# An antibody Fv against an Imm33-like domain-containing protein

The binder covers a mixed surface on this bacterial Imm33-like domain-containing protein: strands rich in aromatic and aliphatic side chains, with acidic residues in the neighbouring loops and helices.

Target sequence: MNTVTAQIALCQQYGAAYVPSNEQLKVGLSRSVAEGVRPIHGVRYAPEADTTGWYIWAGEFSLADDFFQPVHLAHLTAWAPQVQPYLGLGPGWRFILDPEEDYVDVWFDDSLGVLT

Starting Fv: VH: QVQLVESGGGVVRPGRSLRLSCAASGFRISYHYTNWVRQAPGKGLEWVAYISIDRKEIYYRDSVKGRFTISRDDSKNTLYLQMNSLRTEDTAVYYCARNDEKVPPTGKSSIGITVWGLGTTVTVSS VL: DIVMTQSPLSLSVTPGEPASISCRSSQSVLFKNGLNFLDWYLQKPGHSPQLLIYLASIRGSGVPDRFSGSGSGTEYTLKISRVEAEDVGVYYCMQVYEFPLTFGQGTKLEIK

A model of the two together, with the target as the first chain:
Amino acid sequence: MNTVTAQIALCQQYGAAYVPSNEQLKVGLSRSVAEGVRPIHGVRYAPEADTTGWYIWAGEFSLADDFFQPVHLAHLTAWAPQVQPYLGLGPGWRFILDPEEDYVDVWFDDSLGVLT
Amino acid sequence: QVQLVESGGGVVRPGRSLRLSCAASGFRISYHYTNWVRQAPGKGLEWVAYISIDRKEIYYRDSVKGRFTISRDDSKNTLYLQMNSLRTEDTAVYYCARNDEKVPPTGKSSIGITVWGLGTTVTVSS
Amino acid sequence: DIVMTQSPLSLSVTPGEPASISCRSSQSVLFKNGLNFLDWYLQKPGHSPQLLIYLASIRGSGVPDRFSGSGSGTEYTLKISRVEAEDVGVYYCMQVYEFPLTFGQGTKLEIK
């Protein structure tokens, strides 16, 4: 089962159009994801020139200036491979995942696509 | 199926205590921001208390500060409201409520309160 | 504390006719990024509240398109383009800009 096939199948499950995330583009990633904190949260805004539009964090949200670091998508998938099937969801989509607890919540938020 | 169910309401005299419980099903309460909201008979909605995911941000309305304590037991998937020194003006239906997650860049909830409990009635009378 | 003031407090509406409810805040709930942190909720008789509108203008999931929200800063409006019997209940605005979170007094909508 390859990455693209899994992403398309997941999008079909939620009635979402498939919007690929280019591995050479960036995500906003919190250190807490790499540190193994759970659950993992994701939100997708409209992609920009050098970004996929994804912000991914774990546990409590923080407004600290260094909470999100820009990293290439490949780093996210190396640290949290369980997120990979969800990265084909387009702008407006959000999730909460806890793989160790078999927990998945995926939903759409119209506000994430409006401000650009 | 996502649901919140409150219990522990009742009729008590002023000055007594009650503990309300709110059992979550279909989701993990520890993954979400949660509130208590109350409604006195024939009156409007009134926010009471809030607790953050890491339990480090806790807020109360002024009229209950020092008397009420919000807490959460993650192993039981349950939110609590300990109500001490109850007054007649605390008479209300009490709802627990799940807030949406915070989102960048604001760090505020986007969708607001999407899950409300069924409510439990507290009556404080002499 | 941000005081939320609704008007009218009561409406009686003929089915199929529009309705409009105002909510005014004692201070702005417009955040610096252009978002208005103002929700609308409906409480049907005998039920818990349910979300209608968030961020002043975005409909919650499953909310019919006859409901719309508008406004900015300190002045907000909920409109129902054609009132139906199932729309009866009490409507509340709520600011979610800062703690303590605060509701308007409620607007009771009835069918004439």

All structures and binding outcomes here are computed, not measured. Numbering is sequential along each chain. Binder residues carry VH or VL, and unprefixed residues are the target's. Each step modifies the incumbent, the best design so far.

## The VH loops around Glu60 and Phe61

Step 1. Assuming the VH R28Y + S52K + D54K + K102N variant were built, would it be expected to beat the starting design at binding? VH Arg28 pairs with Glu101 and rests on Tyr103. VH Ser52 grazes Glu60, VH Asp54 makes a backbone hydrogen bond to it, and VH Lys102 salt-bridges it while lying against Phe61.

Result: Probably not; it would fall far short. No reliable pose emerges, though losing two salt bridges may contribute.

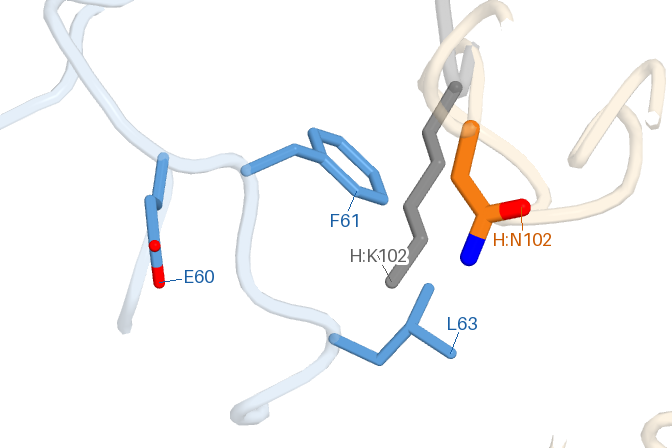
VH K102N is shown near Glu60, Phe61 and Leu63, with the old side chain gray, the new one orange and target residues blue. Each close-up shows one of several predicted models, with close polar atoms joined by dashes; some don't hold up in repeat predictions, and the text doesn't count them.

Step 2. Would ordering VH H32Y + K102F + P104V + I111P give a better predicted binder? VH His32 brushes Ile96 and Tyr103, VH Lys102 pairs with Glu60, and VH Ile111 meets Asp109. VH Pro104, in CDR-H3, nestles among Val43, Tyr55, Trp57, Phe61 and Phe68, its backbone bonded to Tyr45.

Result: No, a much worse one. The Fv cannot be placed with confidence, so contacts cannot identify the cause.

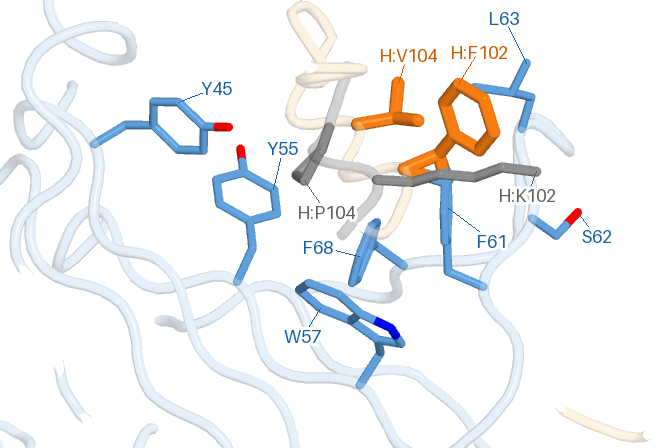
VH P104V + K102F are shown near Tyr45, Tyr55, Trp57 and Phe61.

Step 3. Does VH F27E + K102Y help or hurt predicted binding? VH Phe27 skims Tyr103, and VH Lys102 contacts Glu60 and Phe61.

Result: It hurts badly, leaving the pose uncertain. Every variant so far replaces VH Lys102, suggesting that its charge matters, although none tests it alone.

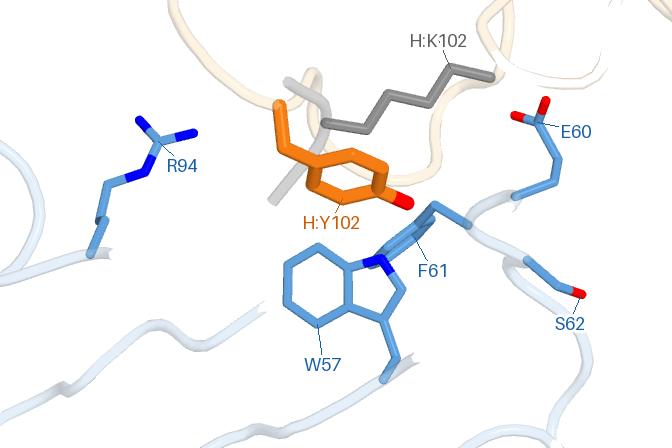
VH K102Y is laid onto the earlier pose beside Trp57, Glu60, Phe61 and Arg94.

Step 4. Is VH I53M + P104V + S109G + G112V a gain or a loss for modelled binding? The VH Ile53 backbone bonds to Glu60, and VH Pro104 occupies the aromatic patch around Trp57. VH Ser109 and VH Gly112 make no lasting contact.

Result: Seemingly a gain, and all four substitutions carry forward. VH Met53 keeps the backbone bond, VH Val104 only grazes Tyr45, VH Gly109 brushes Phe61 and Leu63, and VH Val112 has no steady partner. The pose shifts, and VH Val103 now lies against Val43, Trp57 and Phe61. CDR-H3 may fit better this way, but no single substitution can take the credit.

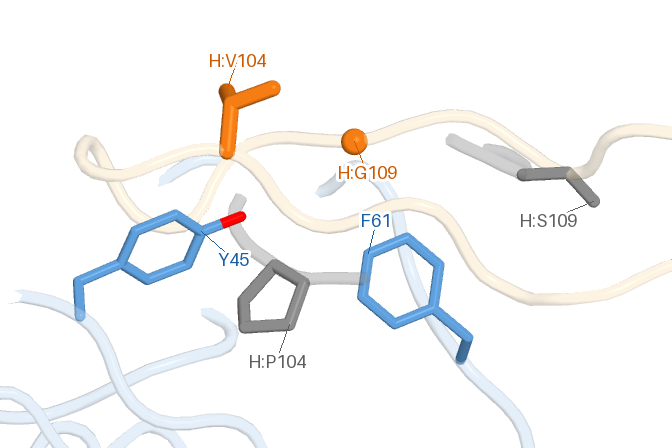
VH P104V + S109G are shown near Tyr45 and Phe61, with the old binder laid onto the new pose.

Step 5. Does VH F27R + S52D + V103Y + G109K reduce predicted affinity? VH Val103 sits in the aromatic patch. The others touch lightly: VH Phe27 at Tyr103, VH Ser52 at Glu60, and VH Gly109 at Phe61 and Leu63.

Result: Yes, sharply, and no dependable pose remains. Tyrosine may be too large for the patch, and aspartate may repel Glu60.

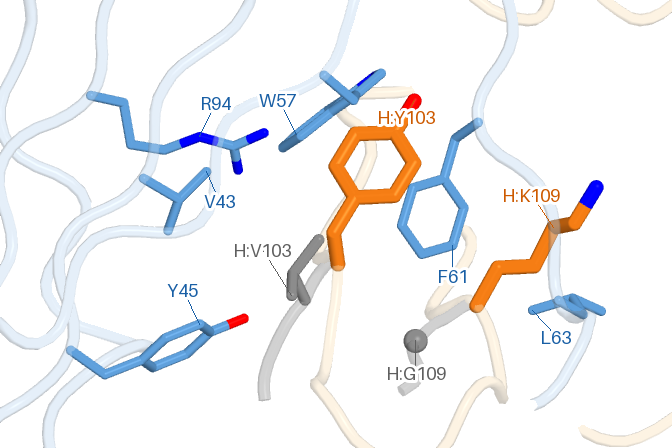
VH V103Y + G109K are shown near Val43, Trp57, Phe61 and Leu63.

## CDR-H1 and the strands bearing Asp98 and Tyr103

Step 6. Is VH R28N + Y31V predicted to bind worse than the incumbent? VH Arg28 salt-bridges Glu101 and makes a backbone bond to Tyr103. VH Tyr31 lies against Pro39, Ile96 and Tyr103 and hydrogen-bonds to Asp98.

Result: Yes, far worse. VH Asn28 merely rests on Tyr103, while VH Val31 reaches only Pro39 and Ile96. The polar contacts lost at both positions are a likely cause.

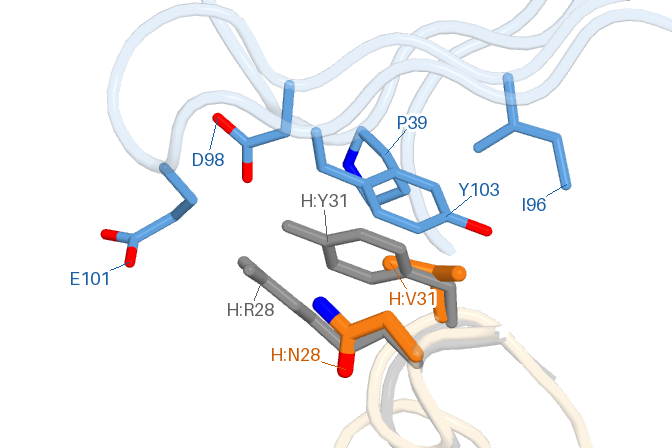
VH R28N + Y31V are shown near Pro39, Asp98, Glu101 and Tyr103.

Step 7. Assuming VH Y31I were built, would it be expected to outbind the incumbent? This replaces only the tyrosine that bonds to Asp98.

Result: Probably not; it would fall far short. VH Ile31 keeps Pro39 and Tyr103 but loses Ile96 and Asp98. The site appears to need tyrosine's reach, its hydroxyl, or both.

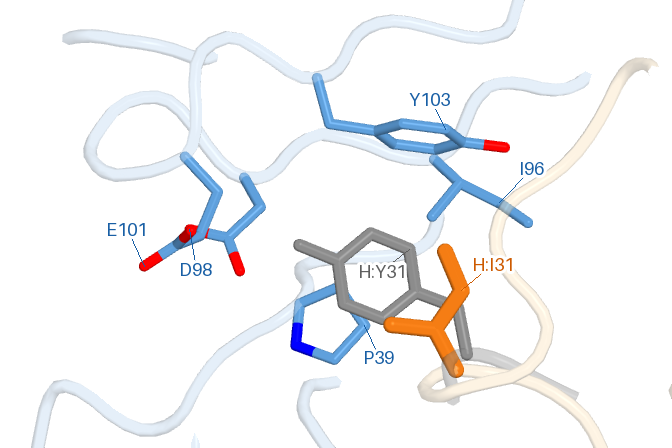
VH Y31I is shown near Pro39, Ile96, Asp98 and Tyr103.

## CDR-H3 and the adjoining VL surface

Step 8. Would ordering VH T106P give a better predicted binder? VH Thr106 only brushes Tyr55.

Result: No, an equivalent one, so the incumbent stays. Proline touches Tyr55 just as lightly, and nearby contacts rearrange. This side chain probably contributes little.

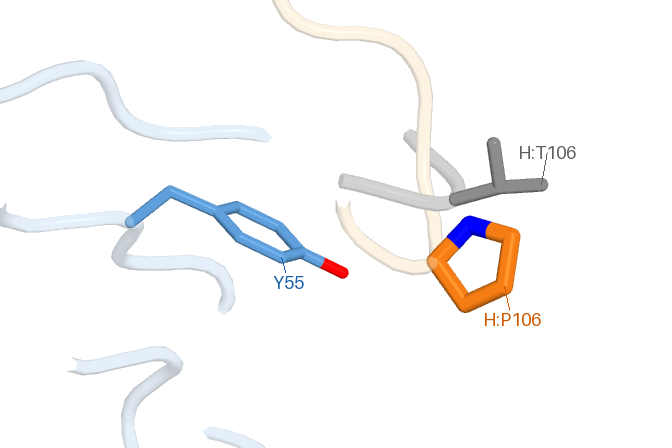
VH T106P is shown beside Tyr55.

Step 9. Does VH Y31F + S52G + V103W with VL Y54R help or hurt predicted binding? VH Tyr31 bonds to Asp98, VH Ser52 grazes Glu60, and VH Val103 fills the aromatic patch. The framework residue VL Tyr54 hydrogen-bonds to Ser111.

Result: It hurts greatly. With no trustworthy pose, crowding by tryptophan and the loss of the tyrosine hydroxyls are only possible explanations.

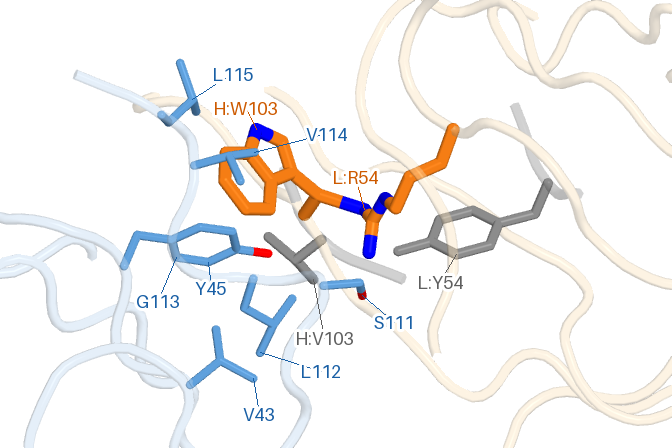
VH V103W and VL Y54R are shown with Val43, Tyr45 and Ser111.

Step 10. Is VH Y31L + E101P + G107Q with VL S61G a gain or a loss for modelled binding? VH Tyr31 bonds to Asp98, and VL Ser61 to Asp110. VH Glu101 lies on Trp57 and Phe61, its backbone bonded to Arg94, while VH Gly107 skims Tyr55 and Phe68.

Result: Seemingly a heavy loss, with the pose unresolved. Removing VH Tyr31 could suffice, given step 7, and proline may also distort the CDR-H3 backbone.

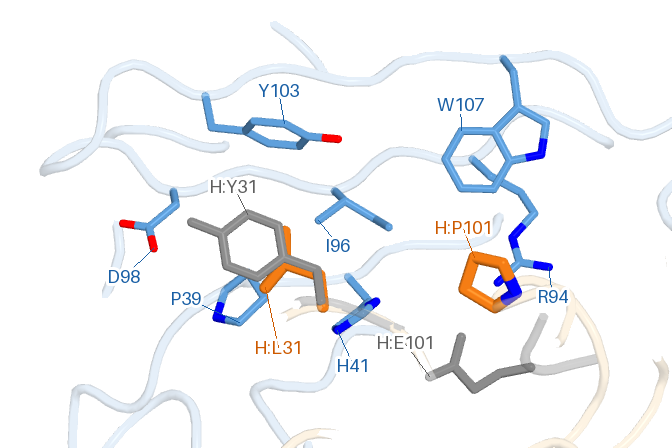
VH Y31L + E101P are laid onto the earlier pose near Pro39, His41, Arg94 and Asp98.

Step 11. Does VL F31V reduce predicted affinity? VL Phe31, in CDR-L1, leans on Leu63.

Result: No, it leaves it about as is, and the incumbent stays. Valine makes no steady contact, so the ring's packing seems dispensable.

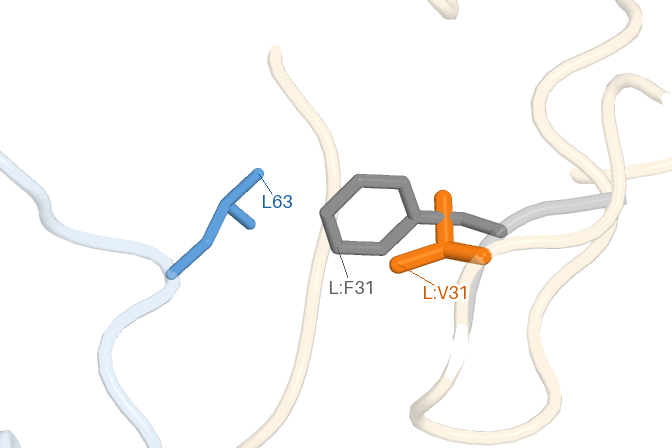
VL F31V is shown beside Leu63.

Step 12. Is VL F31D predicted to bind worse than the incumbent? It replaces the same phenylalanine against Leu63.

Result: No, it is better, and becomes the incumbent. Aspartate also lacks a steady contact, but VH Glu101 gains a salt bridge to Arg94, VH Gly107 a backbone bond to Tyr55, and VH Lys108 a bond to the Leu63 backbone. Since valine brings no gain, the charge may act indirectly by settling CDR-H3.

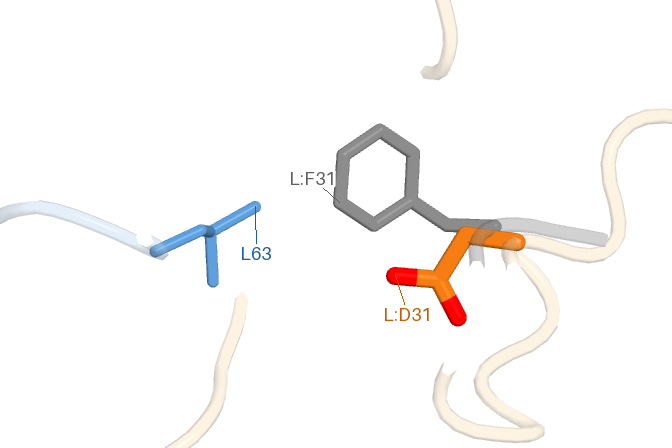
VL F31D is shown beside Leu63.

Step 13. Assuming VH P105E + T106I + G107Q with VL G60D were built, would it be expected to outbind the incumbent? VH Pro105 rests on Tyr45 and Leu115, and both it and VH Gly107 make backbone bonds to Tyr55. VH Thr106 grazes Tyr55, and VL Gly60 grazes Ser111.

Result: Probably not; it would fall far short. No convincing pose appears. Proline and glycine may give CDR-H3 the shape that presents its backbone to Tyr55.

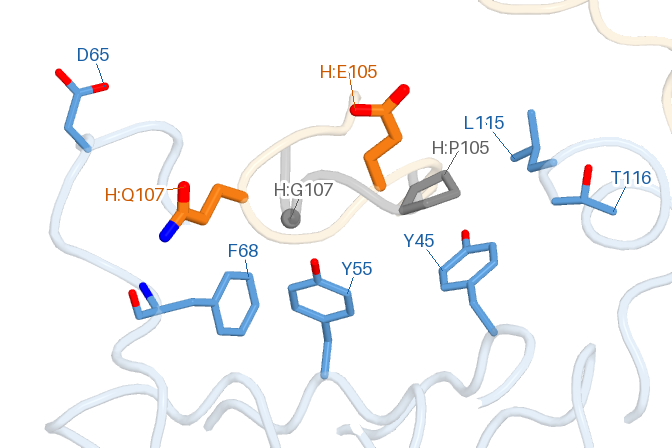
VH P105E + G107Q are laid onto the earlier pose near Tyr45, Tyr55, Phe68 and Leu115.

Step 14. Would ordering VH E101V + V104T give a better predicted binder? VH Glu101 lies on Trp57 and Phe61 and pairs with Arg94. VH Val104 lightly touches Tyr45, Tyr55 and Leu115.

Result: Yes, a better one, and both substitutions carry forward. VH Val101 keeps the aromatic contacts and the backbone bond to Arg94, while VH Asp100 takes over the salt bridge. VH Thr104 brushes Tyr45 and Tyr55. Valine may suit the rings better than a charged side chain, though neither substitution is tested alone.

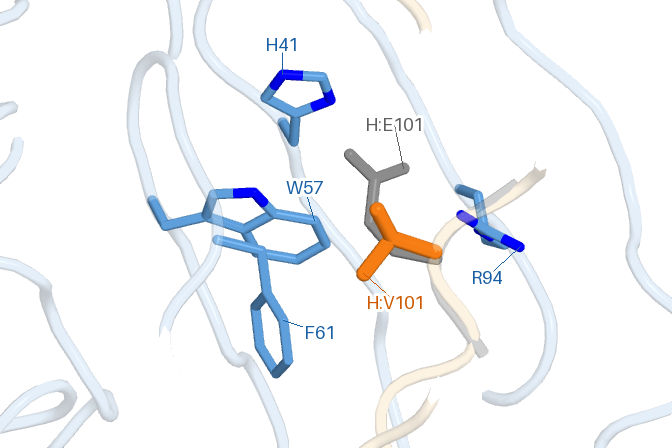
VH E101V is shown near His41, Trp57, Phe61 and Arg94.

## The aromatic patch and its charged rim

Step 15. Does VH Y33R help or hurt predicted binding? VH Tyr33, in CDR-H1, hydrogen-bonds to Glu60 and the Phe61 backbone.

Result: Neither, so the incumbent stays. Arginine keeps the bond to Phe61 and salt-bridges Glu60, apparently an even exchange.

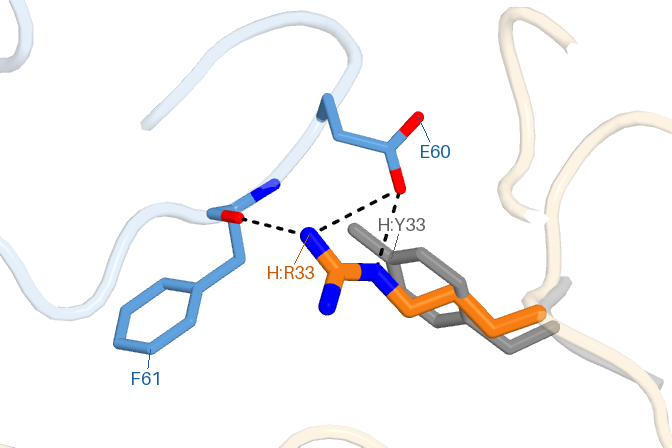
VH Y33R is shown beside Glu60 and Phe61.

Step 16. Is VH Y31F + Y33K + D100Y + G107L a gain or a loss for modelled binding? VH Tyr31 bonds to Asp98, VH Tyr33 to Glu60 and Phe61, and the VH Gly107 backbone to Tyr55. VH Asp100 pairs with Arg94.

Result: Seemingly a large loss. VH Lys33 salt-bridges Glu60, and VH Tyr100 hydrogen-bonds to Arg94, Trp107 and Asp109. VH Phe31 and VH Leu107 touch the target without the former hydrogen bonds. Losing those and the Arg94 salt bridge may outweigh the new contacts.

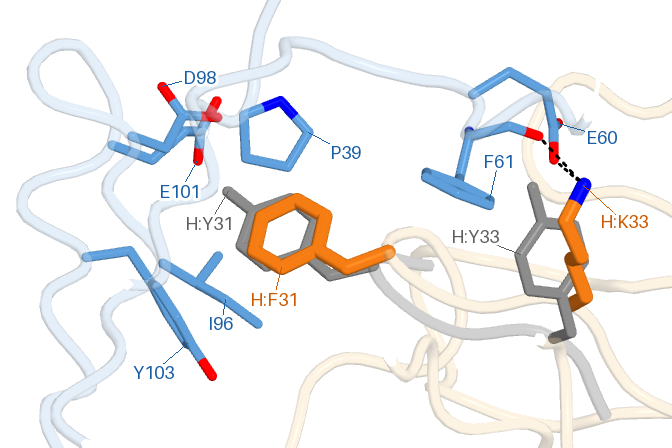
VH Y31F + Y33K are shown near Glu60, Phe61, Asp98 and Tyr103.

Step 17. Does VH T104P reduce predicted affinity? VH Thr104 makes only glancing contact with Tyr45 and Tyr55.

Result: Yes, it reduces it, so threonine stays. Proline grazes Tyr45, while VH Val103 loses Val43 and VH Gly107 loses its bond to Tyr55. The rigid ring probably displaces its neighbours in the loop.

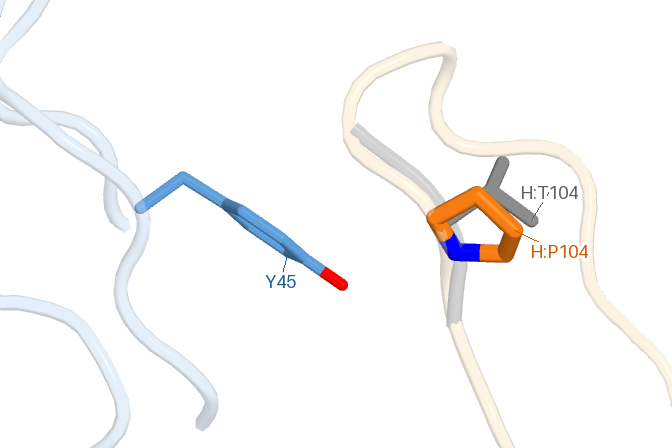
VH T104P is shown beside Tyr45.

## The whole interface

The best design comes from step 14 and is predicted to bind far better than the start. It carries VH I53M + E101V + P104T + S109G + G112V and VL F31D.

Final Fv: VH: QVQLVESGGGVVRPGRSLRLSCAASGFRISYHYTNWVRQAPGKGLEWVAYISMDRKEIYYRDSVKGRFTISRDDSKNTLYLQMNSLRTEDTAVYYCARNDVKVTPTGKGSIVITVWGLGTTVTVSS VL: DIVMTQSPLSLSVTPGEPASISCRSSQSVLDKNGLNFLDWYLQKPGHSPQLLIYLASIRGSGVPDRFSGSGSGTEYTLKISRVEAEDVGVYYCMQVYEFPLTFGQGTKLEIK

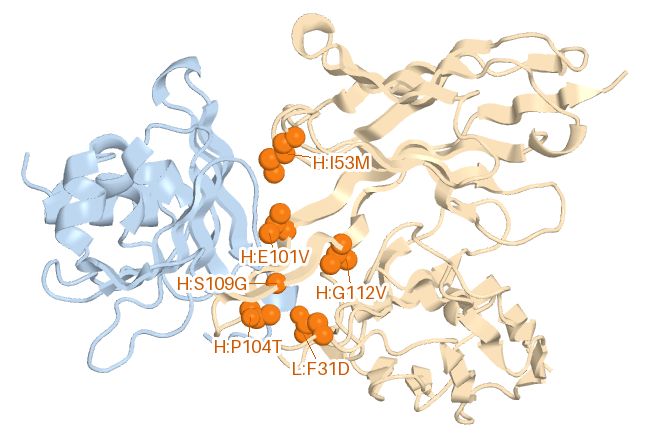
The final complex shows the target in pale blue and the binder in pale orange, with side chains that differ from the start as orange spheres.

The predictions favor compact hydrophobic side chains at VH 101 and VH 103 against Trp57 and Phe61, in a loop where VH Pro105 and VH Gly107 offer their backbones to Tyr55. They strongly favor tyrosine at VH 31, which both packs and bonds to Asp98.

Around that core they favor complementary polar partners: VH Arg28 for Glu101, tyrosine or arginine at VH 33 for Glu60, VH Asp100 for Arg94, and VH Lys102, now paired with Asp109. VH Lys108 and VL Lys32 meet Asp65, while VL Tyr54 and VL Ser61 bond to Ser111 and Asp110, respectively. Aspartate is preferred at VL 31 despite having no steady contact.

They most clearly disfavor an aliphatic residue at VH 31 and proline at VH 104. Large aromatics at VH 103 and replacements of VH Lys102 or VH Gly107 also look best avoided, though that evidence comes only from combined substitutions.